The target was a Pseudoroseomonas protein annotated as a glutathione peroxidase, possibly represented here by a single domain. Its site combined hydrophobic and charged residues from several strands, a helix and neighbouring loops.

Target sequence: MSTDTPPDRLSSNPKSPHYDAAAIERGVGVRFKGVEKNNVDEYCVSEGWVRLTLGNSVDRKGNPMTMKLQGTVEPYFRDAG

Starting antibody Fv, heavy and light variable domains: VH: QVQLQESGPGLVAPSQSLSITCTVSGFSLTSSRVNWVRQPPGKGLEWLGMIRGSGSTSYNSALKSRLSISKDNSKSQVFLKMNSLHTDDTARYYCARSEKAALYYWGQGTTLTVSS VL: DIVLTQSPASLSASVGETVTITCRASGNFFESVAWYQQKQGKSPQLLVYYSKKLEDGVPSRFSGSGSGTQYSLKINSLQPEDFGSYYCQHKGVSSLTFGGGTKLEIK

Co-folded model of the target and the binder:
């Protein structure tokens, strides 16, 4: 049992059922395949993926363009000193 | 009580280097993060960088090549060094301690003027 | 890097009015926003952390809100001491960014 680990799945979209305000306010970092990723808008540890935003690119509807990558996901809280 | 106080040269010529000292009290530099922030006259706030309790540093990417932050834990001092000064570097320079992703405690700042 | 676009850049208002300052982030993140007040000639002072939580001693007429990429600072019933500059701020892993600021002036 992890006593201070972010949720298994987390979305930065407030309308998502995987949005968790308490976790986000503390700050959540994501390592993907051992490398820090700064453009993650959703992840899932148990399913092994991250969803990355692609800079400032948008689709025809104005939504941010994203890419989903498979691999080992390690989220952590950033509020430790 | 937590306090931070900046001290620096006041006036420096272009192309020279800046050295500003932040003297802290009421907390330990080994367990706290200290940030440097500047503000040109009439302009907004610009983060310069930080030093963590461990001594590791992070810098504003636009200024990284000219910046160095270090500290002396036993003297409770944090140092900001900036090379190759331009008149655009004229600003008030602050040190600030961060907590909970925010800058809770600020020094009063020290003014640097870069002028011939 | 996250860019914070703060609006309006300047705002004139009268004592007793309610004003709202906005801060838009350039992309998604799993972090929060802080708000600062800076009176002329003084150091900035923290008003709001974790996007919505008031710092101790901050009057309840201040409130922070927002999530995702949209954040706001609302000041109900402006008082004379509320005039000055306001900044939003985001902190990432190895970076910290301020919005461009909002100057709140007496009308």

Numbering runs sequentially along each chain, rather than following an antibody scheme. All structures were predicted, and every outcome rests on a computed interface score, not a measurement. The starting Fv, which served as the first working design, met the target mainly through light CDR1.

The first design carried light p.Glu31Phe, replacing a CDR1 glutamate that lay against target Gly27 and formed a salt bridge with target Arg78. It was superior by the score and became the working design. The ring only grazed target Ile24, Gly27 and Arg78, but light Asn28 gained hydrogen bonds to target Asn38 and Arg78, and light Ile2 reached target Asn38. The benefit may have come from the loop resettling.

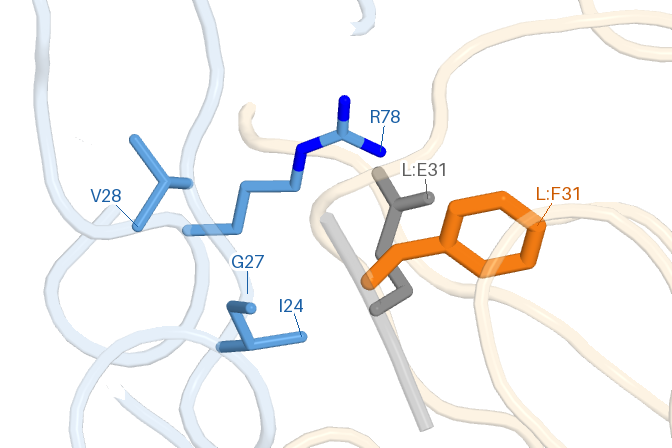
Light p.Glu31Phe beside target Ile24, Gly27, Val28 and Arg78, with the old side chain gray, the new one orange and the target blue. The close-ups each come from a single predicted structure, whose polar contacts are dashed; some don't hold up in repeat predictions, and the text doesn't count them.

Light p.Phe31Asp then exchanged that loosely placed ring for a short acid. The design proved superior and was carried forward. The salt bridge with target Arg78 returned, and the backbone of light Phe30 also bonded to that arginine. One carbon shorter than glutamate, aspartate perhaps held the charge pair in a geometry that better suited the loop.

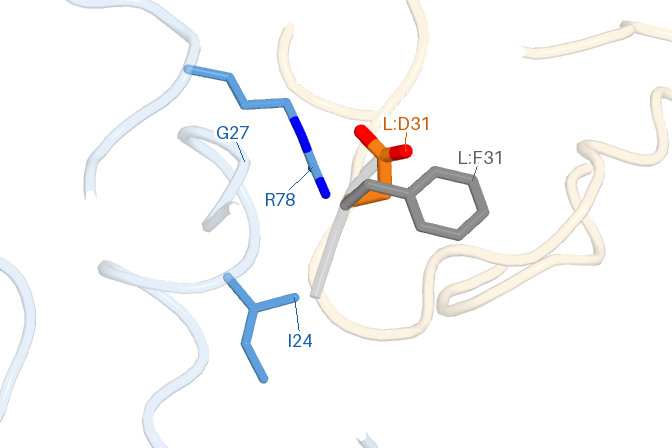
Light p.Phe31Asp with target Ile24, Gly27 and Arg78.

Next came light p.Gly27Glu + p.Tyr50Ser. The CDR1 glycine had only brushed target Asn38 and Asn39, while the CDR2 tyrosine rested on target Glu25 and Arg26 and hydrogen-bonded to Asp79. By the score, the pair was far inferior. Light Glu27 met target Asn39, Ser50 bonded to target Glu25, and light Phe29 lost its packing on target Asn39 and Asp41. Either lost glycine flexibility or lost aromatic surface could have been responsible.

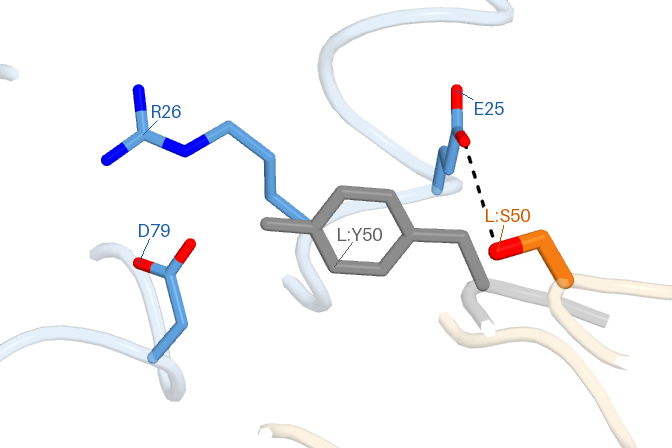
Light p.Tyr50Ser with target Glu25, Arg26 and Asp79.

Light p.Phe30Trp enlarged a CDR1 ring enclosed by target Leu10, Ser11, Ser12, Ile24, Val28, Val30, Val40, Asp41 and Tyr43, at a position whose backbone also paired with target Val28. This design was far inferior, and the model could not place it with confidence. The largely hydrophobic pocket probably lacked room for an indole.

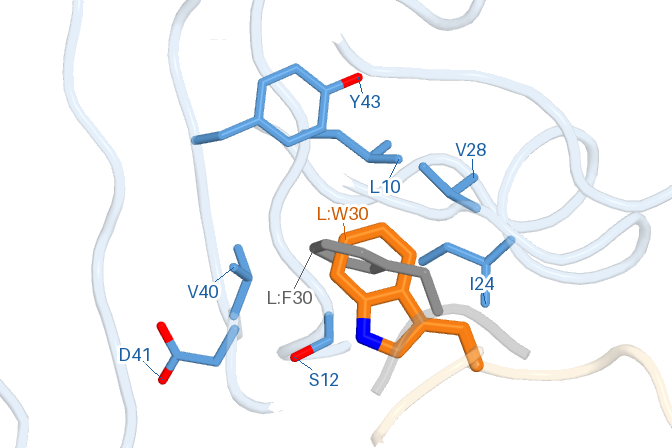
Light p.Phe30Trp among target Leu10, Ser12, Ile24, Val28, Val40, Asp41 and Tyr43.

In CDR3, light p.Lys91Arg replaced a lysine in marginal contact with target Arg78. The score rated the result superior, making it the working design. The arginine hydrogen-bonded to the backbone of target Arg26. Its longer reach plausibly offset the accompanying losses, which included the bonds from light Phe30 to target Arg78 and from light Tyr50 to target Asp79.

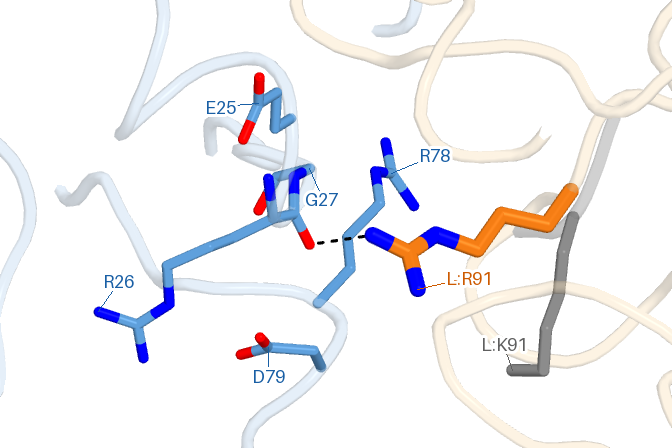
Light p.Lys91Arg near target Glu25, Arg26, Gly27, Arg78 and Asp79, with the old binder laid onto the new pose.

Light p.Lys53Tyr altered the CDR2 lysine that formed a salt bridge with target Glu25. The design was inferior and was set aside. Tyrosine still lay against the glutamate and hydrogen-bonded to it, but a neutral hydroxyl was apparently a poor substitute for a complementary charge.

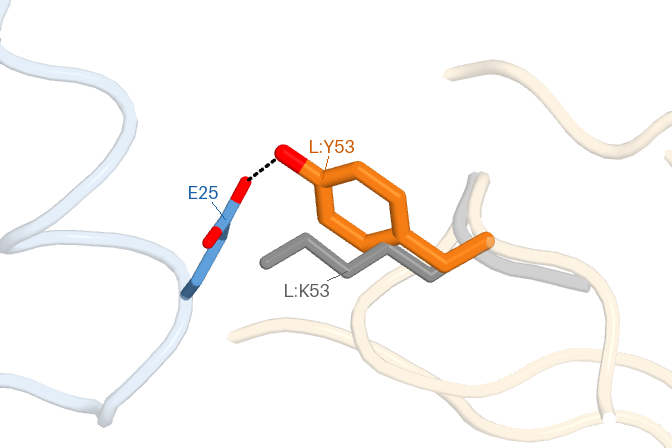
Light p.Lys53Tyr with target Glu25.

Light p.Ser32Pro + p.Val93Ser changed a CDR1 serine that skimmed target Ile24 and Glu25 and a CDR3 valine that rested on target Glu36. Together they were superior by the score, and both entered the working design. Pro32 packed against target Glu25, and Ser93 hydrogen-bonded to target Tyr76 and Arg78. Light Asn28 traded its bonds with target Asn38 and Arg78 for contacts with Asn39, Asp41 and Thr53. Proline may have stiffened the loop while serine suited its polar surroundings, but neither edit was tested alone.

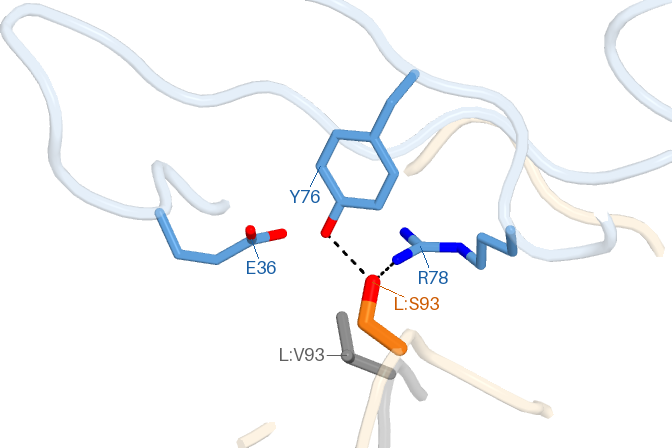
Light p.Val93Ser with target Glu36, Tyr76 and Arg78.

Light p.Tyr50Arg put a positive charge in place of a ring that now touched only target Glu25. The score was essentially unchanged, and tyrosine stayed. Arginine lay against the glutamate without forming a salt bridge, suggesting that it merely replaced one packing surface with another. Light Asn28 returned to its earlier partners at no evident cost.

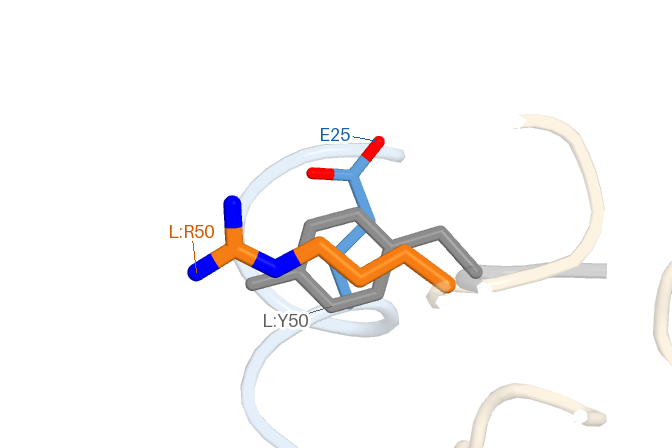
Light p.Tyr50Arg with target Glu25.

Light p.Phe30Leu + p.Pro32Ser + p.Arg91Lys altered the pocket ring, the proline on target Glu25, and the arginine that bonded to target Arg26 while lying close to the like charge of target Arg78. The combination was inferior to the working design. Leucine kept the backbone pairing but no longer reached target Val30, Asp41 or Glu42. Ser32 bonded to the backbone of target Ile24 and Glu25, whereas Lys91 lost the bond to Arg26. An underfilled pocket was a plausible cause, although the two reversions could also have contributed.

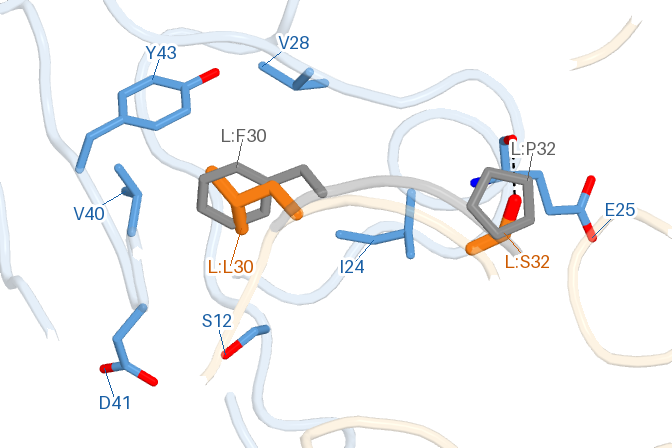
Light p.Phe30Leu + p.Pro32Ser with target Ser12, Ile24, Glu25, Val28, Val40, Asp41 and Tyr43.

Light p.Tyr50Lys again replaced the ring resting on target Glu25. This design was comparable by the score and was not adopted. Like arginine, lysine packed there without pairing charges, perhaps because light Lys53 already served that role.

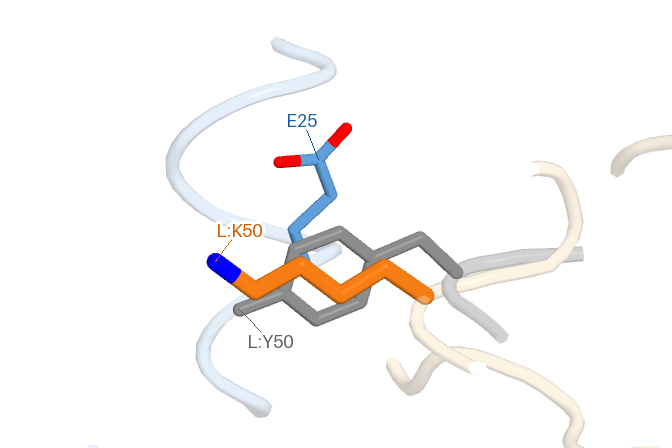
Light p.Tyr50Lys with target Glu25.

Light p.Phe30Lys + p.Gly92Lys placed lysines at the pocket position and at a CDR3 glycine on the fringe of target Arg78. The outcome was far inferior, with no reliable binding arrangement predicted. Burying a charge among hydrophobic residues was the likeliest problem, though Lys92 might also have been repelled by target Arg78.

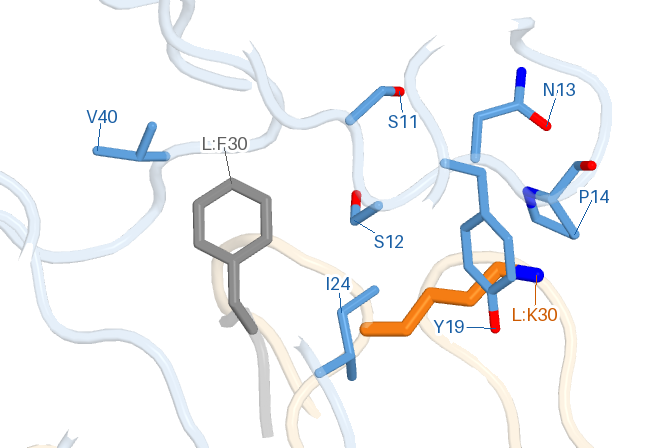
Light p.Phe30Lys near target Ser11, Ser12, Asn13, Pro14, Tyr19, Ile24 and Val40, with the variant laid onto the earlier design's pose.

Light p.Tyr50Leu + p.Arg91Phe substituted hydrophobic residues for the tyrosine on target Glu25 and the arginine touching target Arg26 and Arg78. The score judged this design inferior. Leu50 still packed on Glu25 and Phe91 on Arg78, but the bond to Arg26 disappeared. A bulky ring may have been a poor exchange for that bond, although the leucine's share was unresolved.

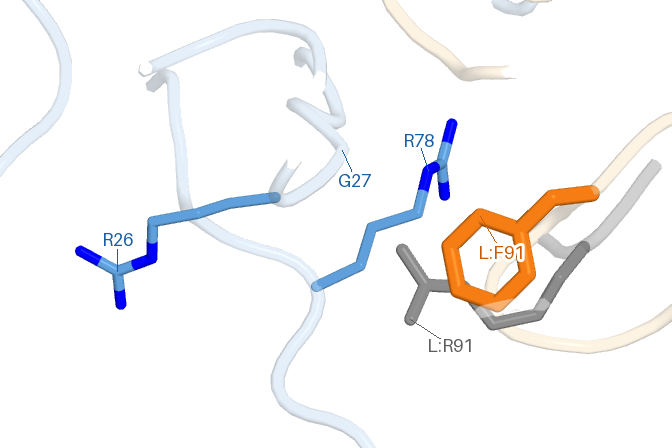
Light p.Arg91Phe with target Arg26, Gly27 and Arg78.

Light p.Gly92Glu introduced an acid where glycine had scarcely met target Arg78. The design scored about level with the working design, which was retained. Glutamate remained just as peripheral and formed no salt bridge, so proximity to an opposite charge was apparently not enough.

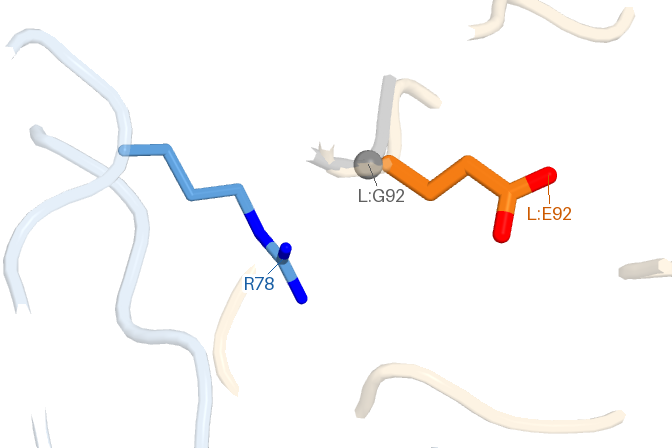
Light p.Gly92Glu with target Arg78.

Light p.Phe29Tyr added a hydroxyl to a CDR1 ring in faint contact with target Ser12 and Val40. It was inferior by the score. Tyrosine packed against target Asn38 and hydrogen-bonded to it, while light Asn28 lost its bond to target Thr53. These contacts did not clearly explain the decline.

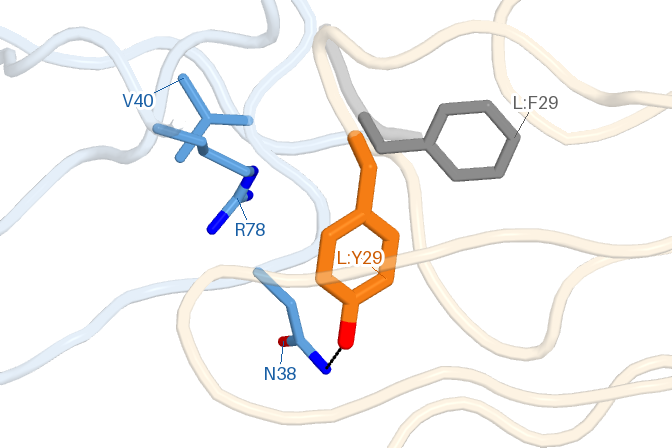
Light p.Phe29Tyr with target Asn38, Val40 and Arg78.

Light p.Asp31Phe + p.Arg91Thr + p.Ser94Glu replaced the aspartate paired with target Arg78, the arginine touching target Arg26 and Arg78, and a CDR3 serine with no lasting target contact. This design was superior and became the working design. Phe31 now lay across target Gly27, Val28, Gly29 and Arg78, much more fully than before, while neither Thr91 nor Glu94 made steady contact. Shortening light residue 91 may have made room for the ring and relieved repulsion with target Arg78, although light-chain charge was not the whole picture, since heavy Arg33 now sat near that arginine. No single edit could be credited.

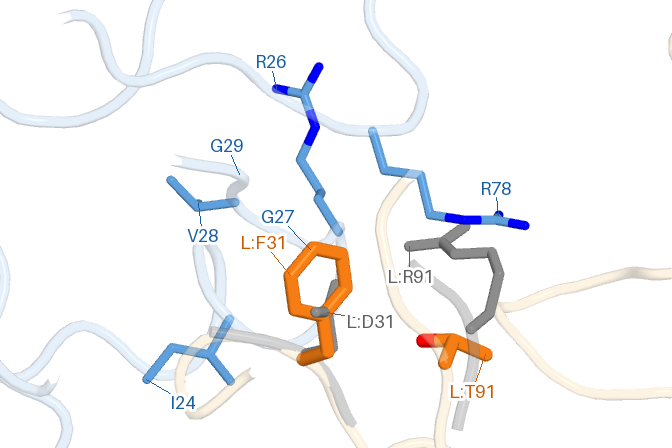
Light p.Asp31Phe + p.Arg91Thr with target Ile24, Arg26, Gly27, Val28, Gly29 and Arg78.

That design was the best overall, far superior to the start by the score, and its interface was predicted with confidence. Its net edits were light p.Glu31Phe + p.Ser32Pro + p.Lys91Thr + p.Val93Ser + p.Ser94Glu, with the heavy chain unchanged.

Final sequences: VH: QVQLQESGPGLVAPSQSLSITCTVSGFSLTSSRVNWVRQPPGKGLEWLGMIRGSGSTSYNSALKSRLSISKDNSKSQVFLKMNSLHTDDTARYYCARSEKAALYYWGQGTTLTVSS VL: DIVLTQSPASLSASVGETVTITCRASGNFFFPVAWYQQKQGKSPQLLVYYSKKLEDGVPSRFSGSGSGTQYSLKINSLQPEDFGSYYCQHTGSESLTFGGGTKLEIK

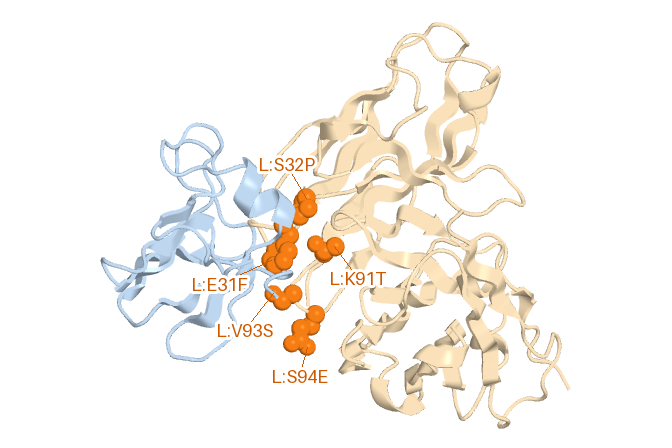
The final complex, with the target pale blue, the binder pale orange and side chains that differ from the start shown as orange spheres.

The predictions favored, above all, phenylalanine at light 30, filling the pocket around target Leu10, Ile24, Val28, Val40 and Tyr43 while pairing its backbone with Val28. They preferred phenylalanine over tyrosine at light 29 and a positive charge at light 53 for target Glu25, whose neighbouring partner, light 50, could be tyrosine, arginine or lysine. Light Pro32 against target Glu25 and Ser93 bonding to target Tyr76 were favored as a pair. Near target Arg78, the preference appeared to depend on context: aspartate led at light 31 alongside Lys91, and arginine then improved on that lysine, but the best combination was Phe31 with Thr91 and Glu94.

The predictions argued against tryptophan at light 30, and probably against leucine or lysine there, against giving up the salt bridge of light Lys53, and against combining light Glu27 with Ser50 or Leu50 with Phe91. Added charges that formed no salt bridge, at light 50 or 92, brought no predicted gain in binding.